# Tuning a nanobody against a chromosome segregation ATPase-like protein

A binding site that mixes greasy and charged side chains poses an awkward chemical problem. The binder must cover the nonpolar patch closely without stripping water from charges that it cannot pair. Here the site belonged to a chromosome segregation ATPase-like protein from Aphanothecaceae, possibly a single domain of it, and the binder was a 116-residue nanobody. All structures and binding outcomes were computed, and none was measured.

Target sequence: MNWYLVSCRPNKRDLFLKQLDFEIDKNQLGDLFLEKISPSDAMYKDMVLLQISDLSSARIHLKKIEQFQKIEARALSERQVQQFLG

Starting nanobody: QVQLQESGGGLVQAGGSLRLSCAASGNTISDWKVGWYRQAPGKEREFVAGINGGDTNYADSVKGRFTISRDNAKNTVYLQMNSLKPEDTAVYYCAAFDFAELYLYWGQGTQVTVSS

Here is the predicted structure of the unmutated complex.
């Protein structure tokens, strides 16, 4: 399982997270979407880090969420995660 | 690999103006997210202004006074600072986020000092 960078529509990160939580509960996706981190720096205000067990499956569900824009296909390294956390 | 170099800082009287430049070398930053940050003595570094594509955003403390802009032909991002206050005194840093590498690069900083 790996960490991935997700971009949301401008100023819609909180709404995206609400919609993701609804999707996880509705479809019982707790084994697919393991953890979520919202980086606090303004550079990252429309970004979320998601810990995901299977990228292909995660994309299917993320694409249903209106506020979702993109998930970067390359998994984050430990260094990159630390950079986002400050 | 990119290097960012800030310039245009200096001493200015309150009410005055400065334009900061962040010139990039080693790679083109035209499609990167770029921001200006500042750090005053004894304070944490804070966000000032950001540009991503055509979208800009500003800290509340600088809205209406500062303008971020980008000149892709010069591979440079600017911060136009108007109506400067002593509270704007800080080292100003440029930061650029590379979506291809998912990494944030920082400049060395340029000092802005606003005297009353």
């Amino acid at each position: 399982m790996n960490w991935y960078l997700v971009s949301c529509r401008p100023n819609k990160r909180d709404l995206f997270l609400k919609q993701l939580d609804f999707e996880i509960d509705k479809n019982q996706l707790g084994d697919l979407f393991l953890e979520k981190i919202s980086p606090s720096d303004a550079m990252y205000k429309d970004m979320v880090l998601l810990q995901i067990s299977d990228l292909s499956s995660a994309r299917i569900h993320l694409k249903k969420i209106e506020q979702f824009q993109k998930i970067e296909a390359r998994a984050l390294s430990e260094r990159q995660v630390q950079q986002f956390l400050g | 690999q990119v290097q960012l170099q800030e310039s245009g800082g200096g001493l200015v009287q309150a009410g005055g103006s400065l334009r900061l430049s962040c010139a990039a070398s080693g790679n083109t930053i035209s499609d990167w997210k770029v921001g200006w940050y500042r750090q005053a003595p004894g304070k944490e570094r804070e966000f000032v202004a950001g540009i991503n594509g055509g979208d800009t955003n500003y800290a509340d403390s600088v809205k209406g006074r500062f303008t971020i802009s980008r000149d892709n032909a010069k591979n440079t991002v600017y911060l136009q600072m108007n109506s400067l206050k002593p509270e704007d005194t800080a080292v100003y840093y440029c930061a650029a986020f590379d979506f291809a590498e998912l990494y944030l690069y920082w400049g060395q900083g340029t000092q802005v000092t606003v005297s009353s």

Residues are numbered sequentially along each chain, without an antibody numbering scheme. The target's L5, M47 and F84 formed a nonpolar patch, next to a loop carrying D41, M43, Y44, K45 and D46. The binder's CDR3 loop lay across the patch and reached target R74, Q80 and Q83, while CDR1, CDR2 and the framework met the loop. Each design was made from the current lead, initially the starting nanobody, and compared with it.

## 1. N57A

The binder's N57, in CDR2, rested against target K45. When introduced into this binder, N57A was predicted to impair binding, and it was dropped. Alanine made no lasting contact with the target, probably because a methyl group offers neither the reach nor the polarity of an amide.

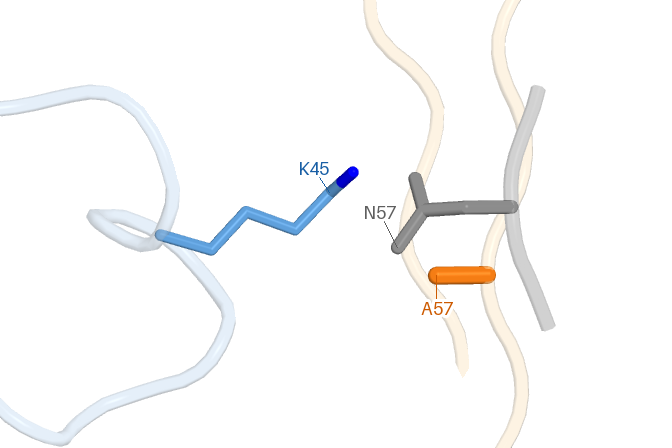
N57A beside target K45, with the old side chain in gray, the new one in orange and the target in blue. Each close-up shows one of several predicted models, with close polar atoms joined by dashes; the text goes by what most predictions agree on, which may be fewer bonds.

## 2. D55M and F97Y

In CDR2, D55 only grazed target P10, while F97 in CDR3 sat among target L5, Y44, M47 and F84. Against the current lead, the pair likely lost by a wide margin in predicted binding. No reliable bound structure emerged. Burying a tyrosine hydroxyl among nonpolar groups could be costly, but D55M may also have contributed.

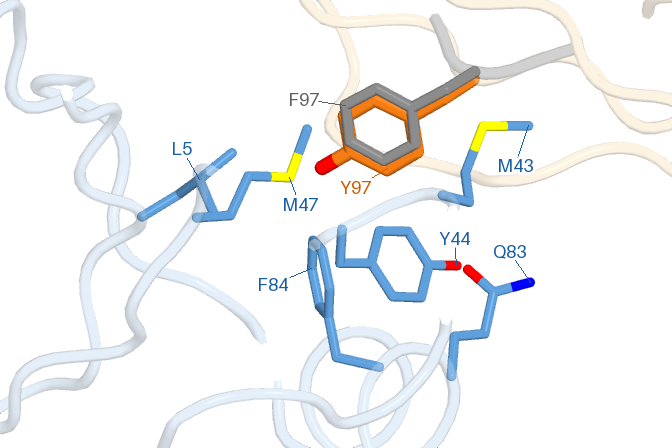
F97Y with target L5, M43, Y44, M47, Q83 and F84.

## 3. A95F and F99E

Both edits fell in CDR3, where A95 brushed target M43 and F99 lay against target M47. The predicted outcome was a large loss of binding, with no dependable placement of the nanobody. Phenylalanine might have crowded position 95, or glutamate might have brought an unpaired charge to a greasy surface.

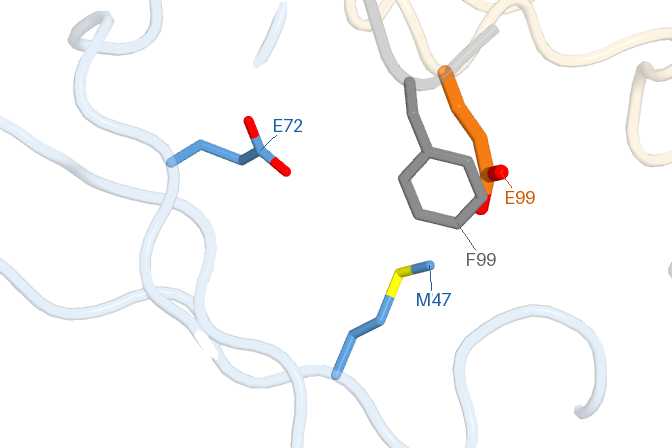
F99E near target M47 and E72.

## 4. L102I and L104F

In CDR3, L102 contacted target E72 and L76, and L104 contacted target M43 and Q83. Their backbones hydrogen-bonded to target Q80 and Q83, respectively. Together, the edits were predicted to impair binding, and the docking became uncertain. Both kept a hydrophobic side chain, so shape was the likelier problem, whether from earlier branching at 102 or a ring at 104.

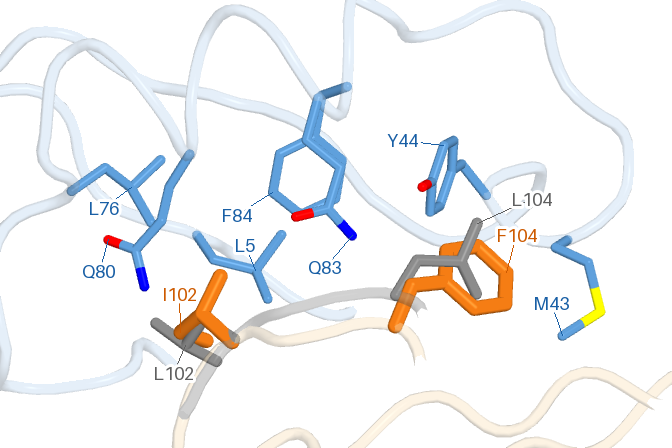
L102I and L104F with target L5, M43, Y44, L76, Q80, Q83 and F84.

## 5. L104K

This edit put lysine in place of the leucine beside target M43 and Q83. It likely won on predicted binding and became the current lead. K104 formed a salt bridge with target D41, lay along target M43 and Y44, and kept the backbone bond to target Q83. Lysine plausibly suited the spot because its hydrocarbon stem can pack while its tip reaches an acid. Elsewhere, binder F97 gained contact with target M43, while binder Y37 lost its contacts with that residue and binder N57 left target K45.

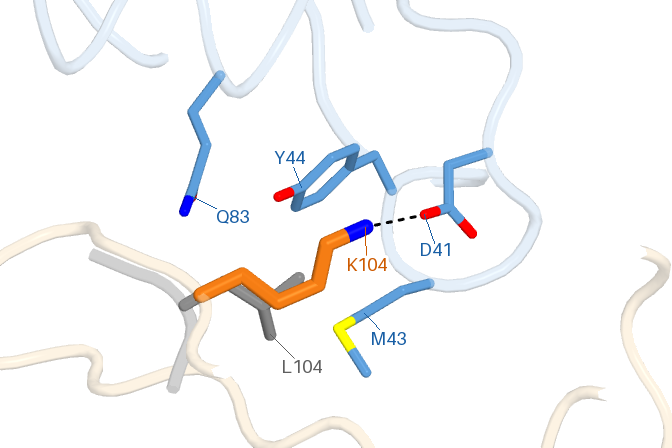
L104K with target D41, M43, Y44 and Q83.

## 6. K104Y

Tyrosine replaced the lysine that paired with target D41 and leaned on target M43 and Y44. The outcome was a large loss of predicted binding, so K104 stayed. The complex could not be modelled with confidence. Tyrosine cannot form the salt bridge, but neither could the original leucine, which suggests that a bulky, rigid ring also fitted poorly here.

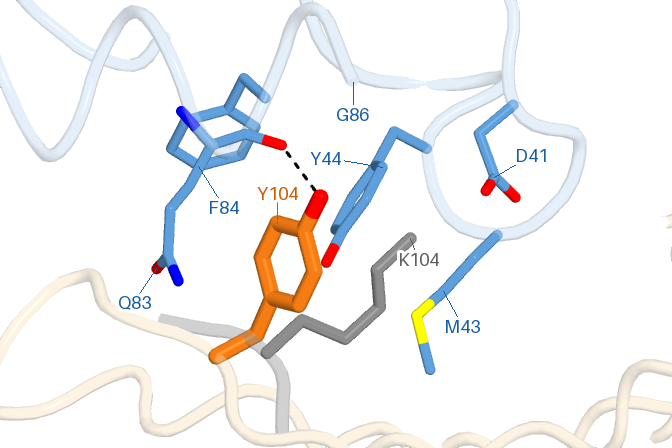
K104Y with target D41, M43, Y44, Q83, F84 and G86.

## 7. E101L and L102A

In the current lead, CDR3 residue E101 bonded to target Q80 through its backbone, and L102 lay against target E72 and L76. These edits were predicted to improve binding, and both were carried forward.

L101 kept the backbone bond, while A102 settled against target F84. Binder Y37 regained target M43, and binder D55 formed a salt bridge with target K45, though close to the like charge of target D46. Binder Y103 lost its packing on target R79 and Q83, and K104 its backbone bond. A smaller residue at 102 may have let the loop reseat, but neither edit was tested alone.

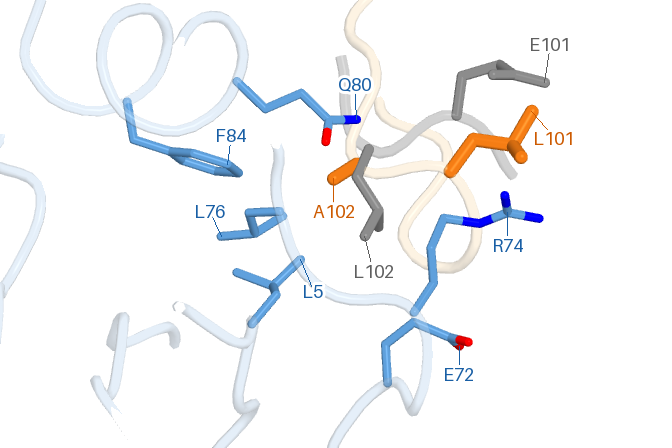
E101L and L102A with target L5, E72, R74, L76, Q80 and F84.

## 8. V34E and Y103L

V34 in CDR1 had only slight contact with target M43, as did Y103 in CDR3 with target Q83. The pair likely tied with the current lead on predicted binding and was not kept. Both new residues remained marginal to the interface, which may explain the tolerance. Binder D31 gained a salt bridge with target K70, while binder K104 lost hold of target Y44.

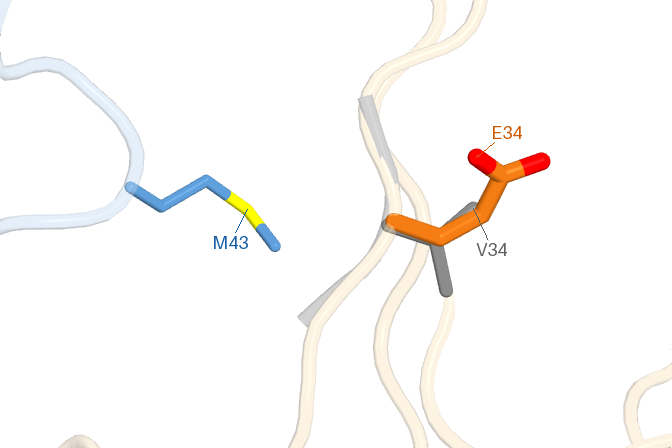
V34E near target M43.

## 9. F97L and Y103R

F97 occupied the cluster of target L5, Y44, M47 and F84, while Y103 skimmed target Q83. The predicted outcome was a large loss of binding, and the pair was discarded. L97 kept three of those partners but no longer reached target L5, and R103 stayed peripheral. Binder A102 gained a backbone bond to target Q80, and K104 left target M43. An underfilled patch at 97 is a plausible cause, although the arginine cannot be excluded.

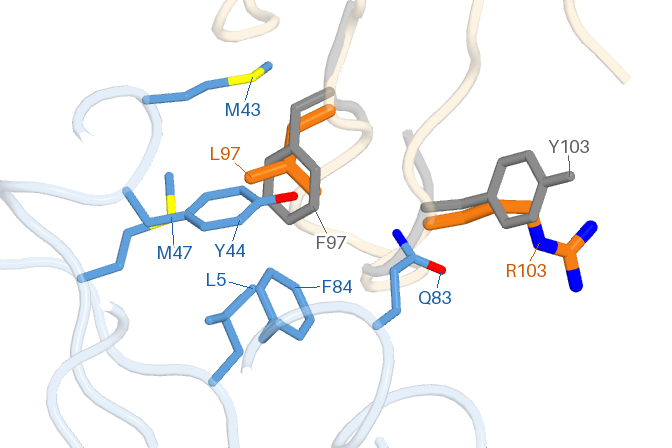
F97L and Y103R with target L5, M43, Y44, M47, Q83 and F84.

## 10. N57F and A102L

The binder's N57 lay against target K45, and its A102 against target F84. Enlarging both was predicted to impair binding severely. F57 shifted to target M43, and L102 returned to target E72 and L76. Backbone bonds to target Q80 and Q83 reappeared, but binder D55 lost its salt bridge and binder F97 lost target M47. Either larger residue could have displaced the nanobody from a better fit.

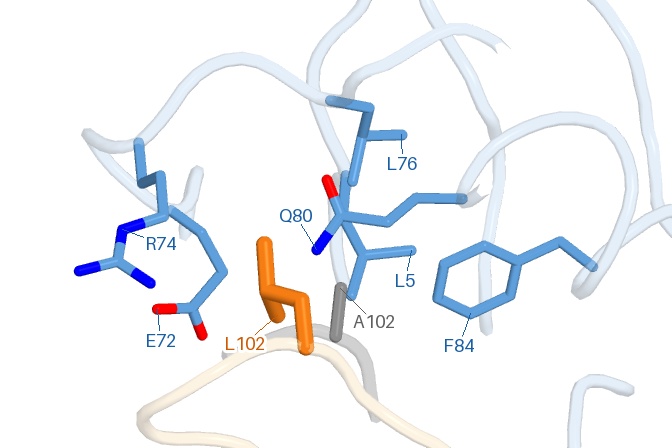
A102L with target L5, E72, R74, L76, Q80 and F84.

## 11. N57Y

Here tyrosine alone replaced the asparagine next to target K45. Against the current lead, N57Y likely lost on predicted binding. Y57 still contacted target K45, so the contacts did not explain the loss. Since alanine had also fared worse, this position may prefer a polar side chain of intermediate size.

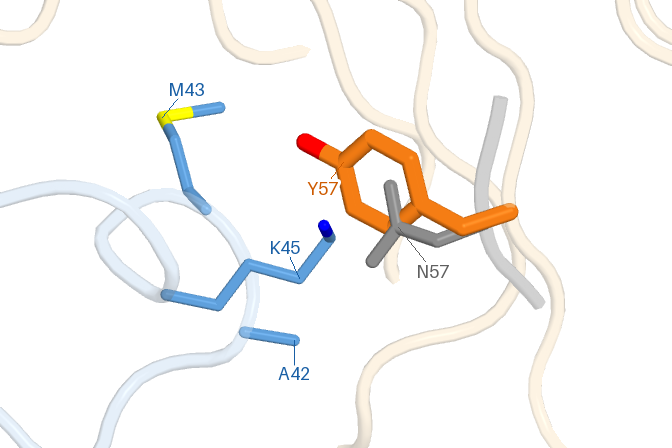
N57Y with target A42, M43 and K45.

## 12. D55K and A100Q

D55 rested on target P10 and paired with target K45, near target D46. A100, in CDR3, made glancing contact with target E72 and R74. The outcome was a large loss of predicted binding, without a trustworthy bound structure. Reversing the charge at 55 could have turned attraction to target K45 into repulsion, though the bulkier glutamine at 100 remained a suspect too.

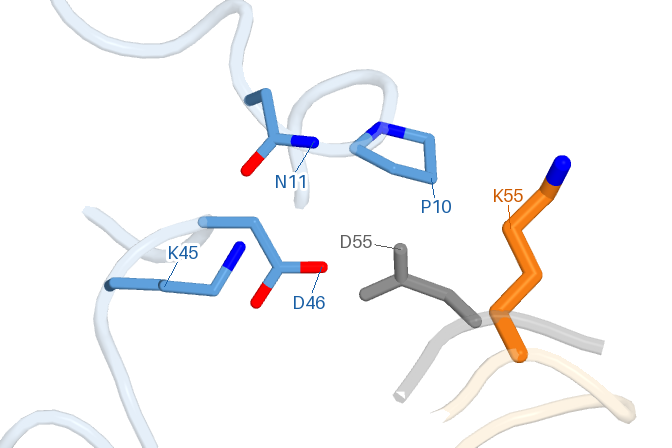
D55K with target P10, N11, K45 and D46.

## 13. F99P and K104L

F99 spread across target L5, V6, S7, M47, K70 and E72. K104 paired with target D41, packed against target M43 and Y44, and hydrogen-bonded to the latter. The edits were predicted to have no real effect on binding, and the current lead stayed. Both replacements made only faint contact, so the tie was hard to explain from the interface. Proline may have compensated by stiffening CDR3.

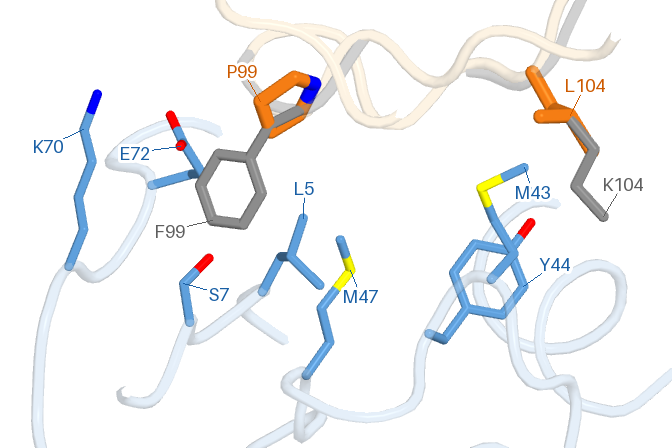
F99P and K104L with target L5, S7, M43, Y44, M47, K70 and E72.

## 14. D55E and A102S

D55 sat by target P10, K45 and D46, and A102 touched target F84. These chemically modest edits likely lost heavily on predicted binding and were dropped. E55 gained a hydrogen bond to target N11 but gave up the salt bridge while remaining near target D46. S102 still touched target F84. Either a misplaced carboxylate or a hydroxyl on the greasy patch could account for the loss.

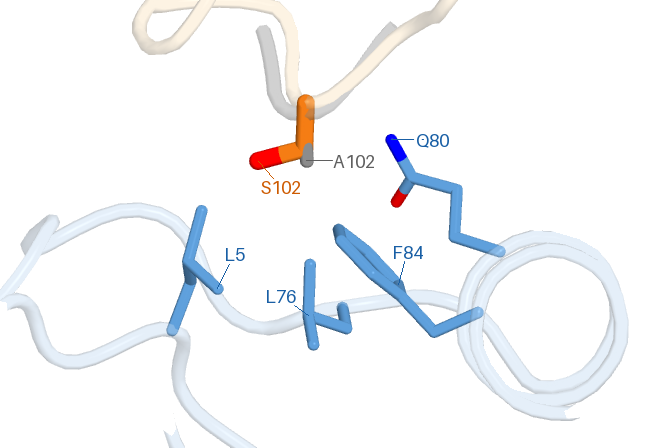
A102S with target L5, L76, Q80 and F84.

## 15. D98E and K104L

D98, in CDR3, had no persistent target contact, whereas K104 engaged target D41, M43 and Y44. The predicted outcome was a gain in binding, and this design became the current lead. E98 also stayed clear of the target, and L104 contacted only target M43, so the contacts did not account for the gain. K104L had been part of a tie when paired with F99P, and neither edit could be credited alone. The salt bridge at 104 was evidently dispensable in this background.

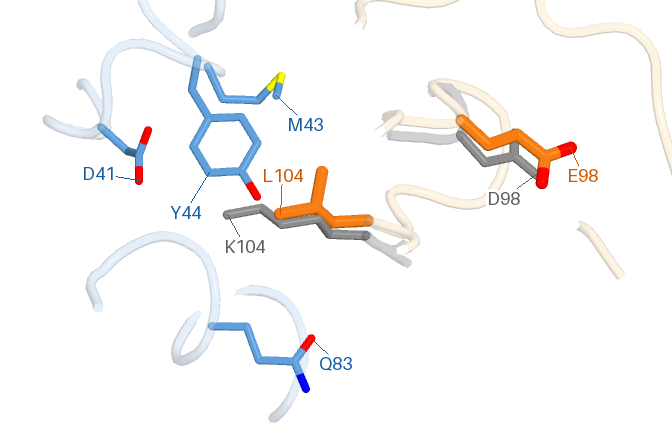
D98E and K104L with target D41, M43, Y44 and Q83.

## 16. L101P

L101 held target Q80 through a backbone hydrogen bond. When introduced into this binder, L101P was predicted to impair binding severely, and it was not kept. P101 lay against target R74, but the bond to target Q80 vanished, as did the backbone bond from binder A100 to target R74. Proline lacks an amide hydrogen and restricts the backbone, which probably disrupted bonding that both glutamate and leucine had allowed.

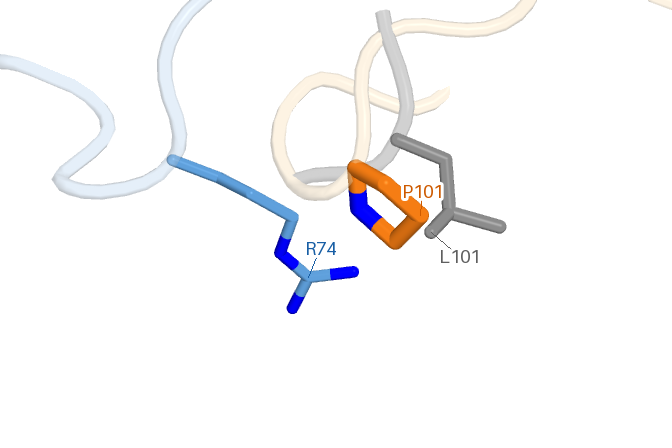
L101P beside target R74.

## The best design and what the target wants

Design 15 was the best overall, with a confidently modelled interface and far better predicted binding than the start. It carried D98E, E101L and L102A, with position 104 back at leucine.

Final nanobody: QVQLQESGGGLVQAGGSLRLSCAASGNTISDWKVGWYRQAPGKEREFVAGINGGDTNYADSVKGRFTISRDNAKNTVYLQMNSLKPEDTAVYYCAAFEFALAYLYWGQGTQVTVSS

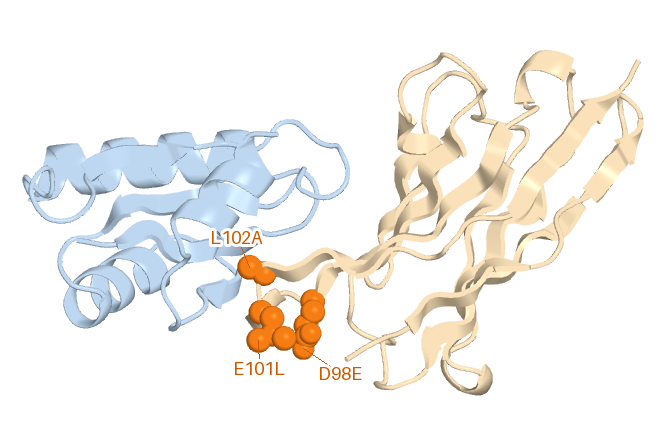
The final complex, with the target in pale blue, the binder in pale orange and the side chains that differ from the start as orange spheres.

The predictions favor a CDR3 that covers the nonpolar patch, with F97 among target L5, Y44, M47 and F84 and a small, nonpolar A102 against target F84. Binder F99 added broad contact, although proline was tolerated there alongside K104L. The backbones of binder residues 100 and 101 should remain able to bond to target R74 and Q80. Position 104 suited leucine or lysine beside target M43.

At the target's charged loop, the predictions favor keeping binder D55 and N57 next to target K45. Binder K33, Y37 and F47 also held this loop, at target D41, A42 and M43, but were never varied.

The clearest things to avoid, each tested alone, were proline at binder position 101, tyrosine at 104, and alanine or tyrosine at 57. Replacing F97 or D55, or enlarging A102, also accompanied large predicted losses, but always with a second edit, so those warnings are less certain.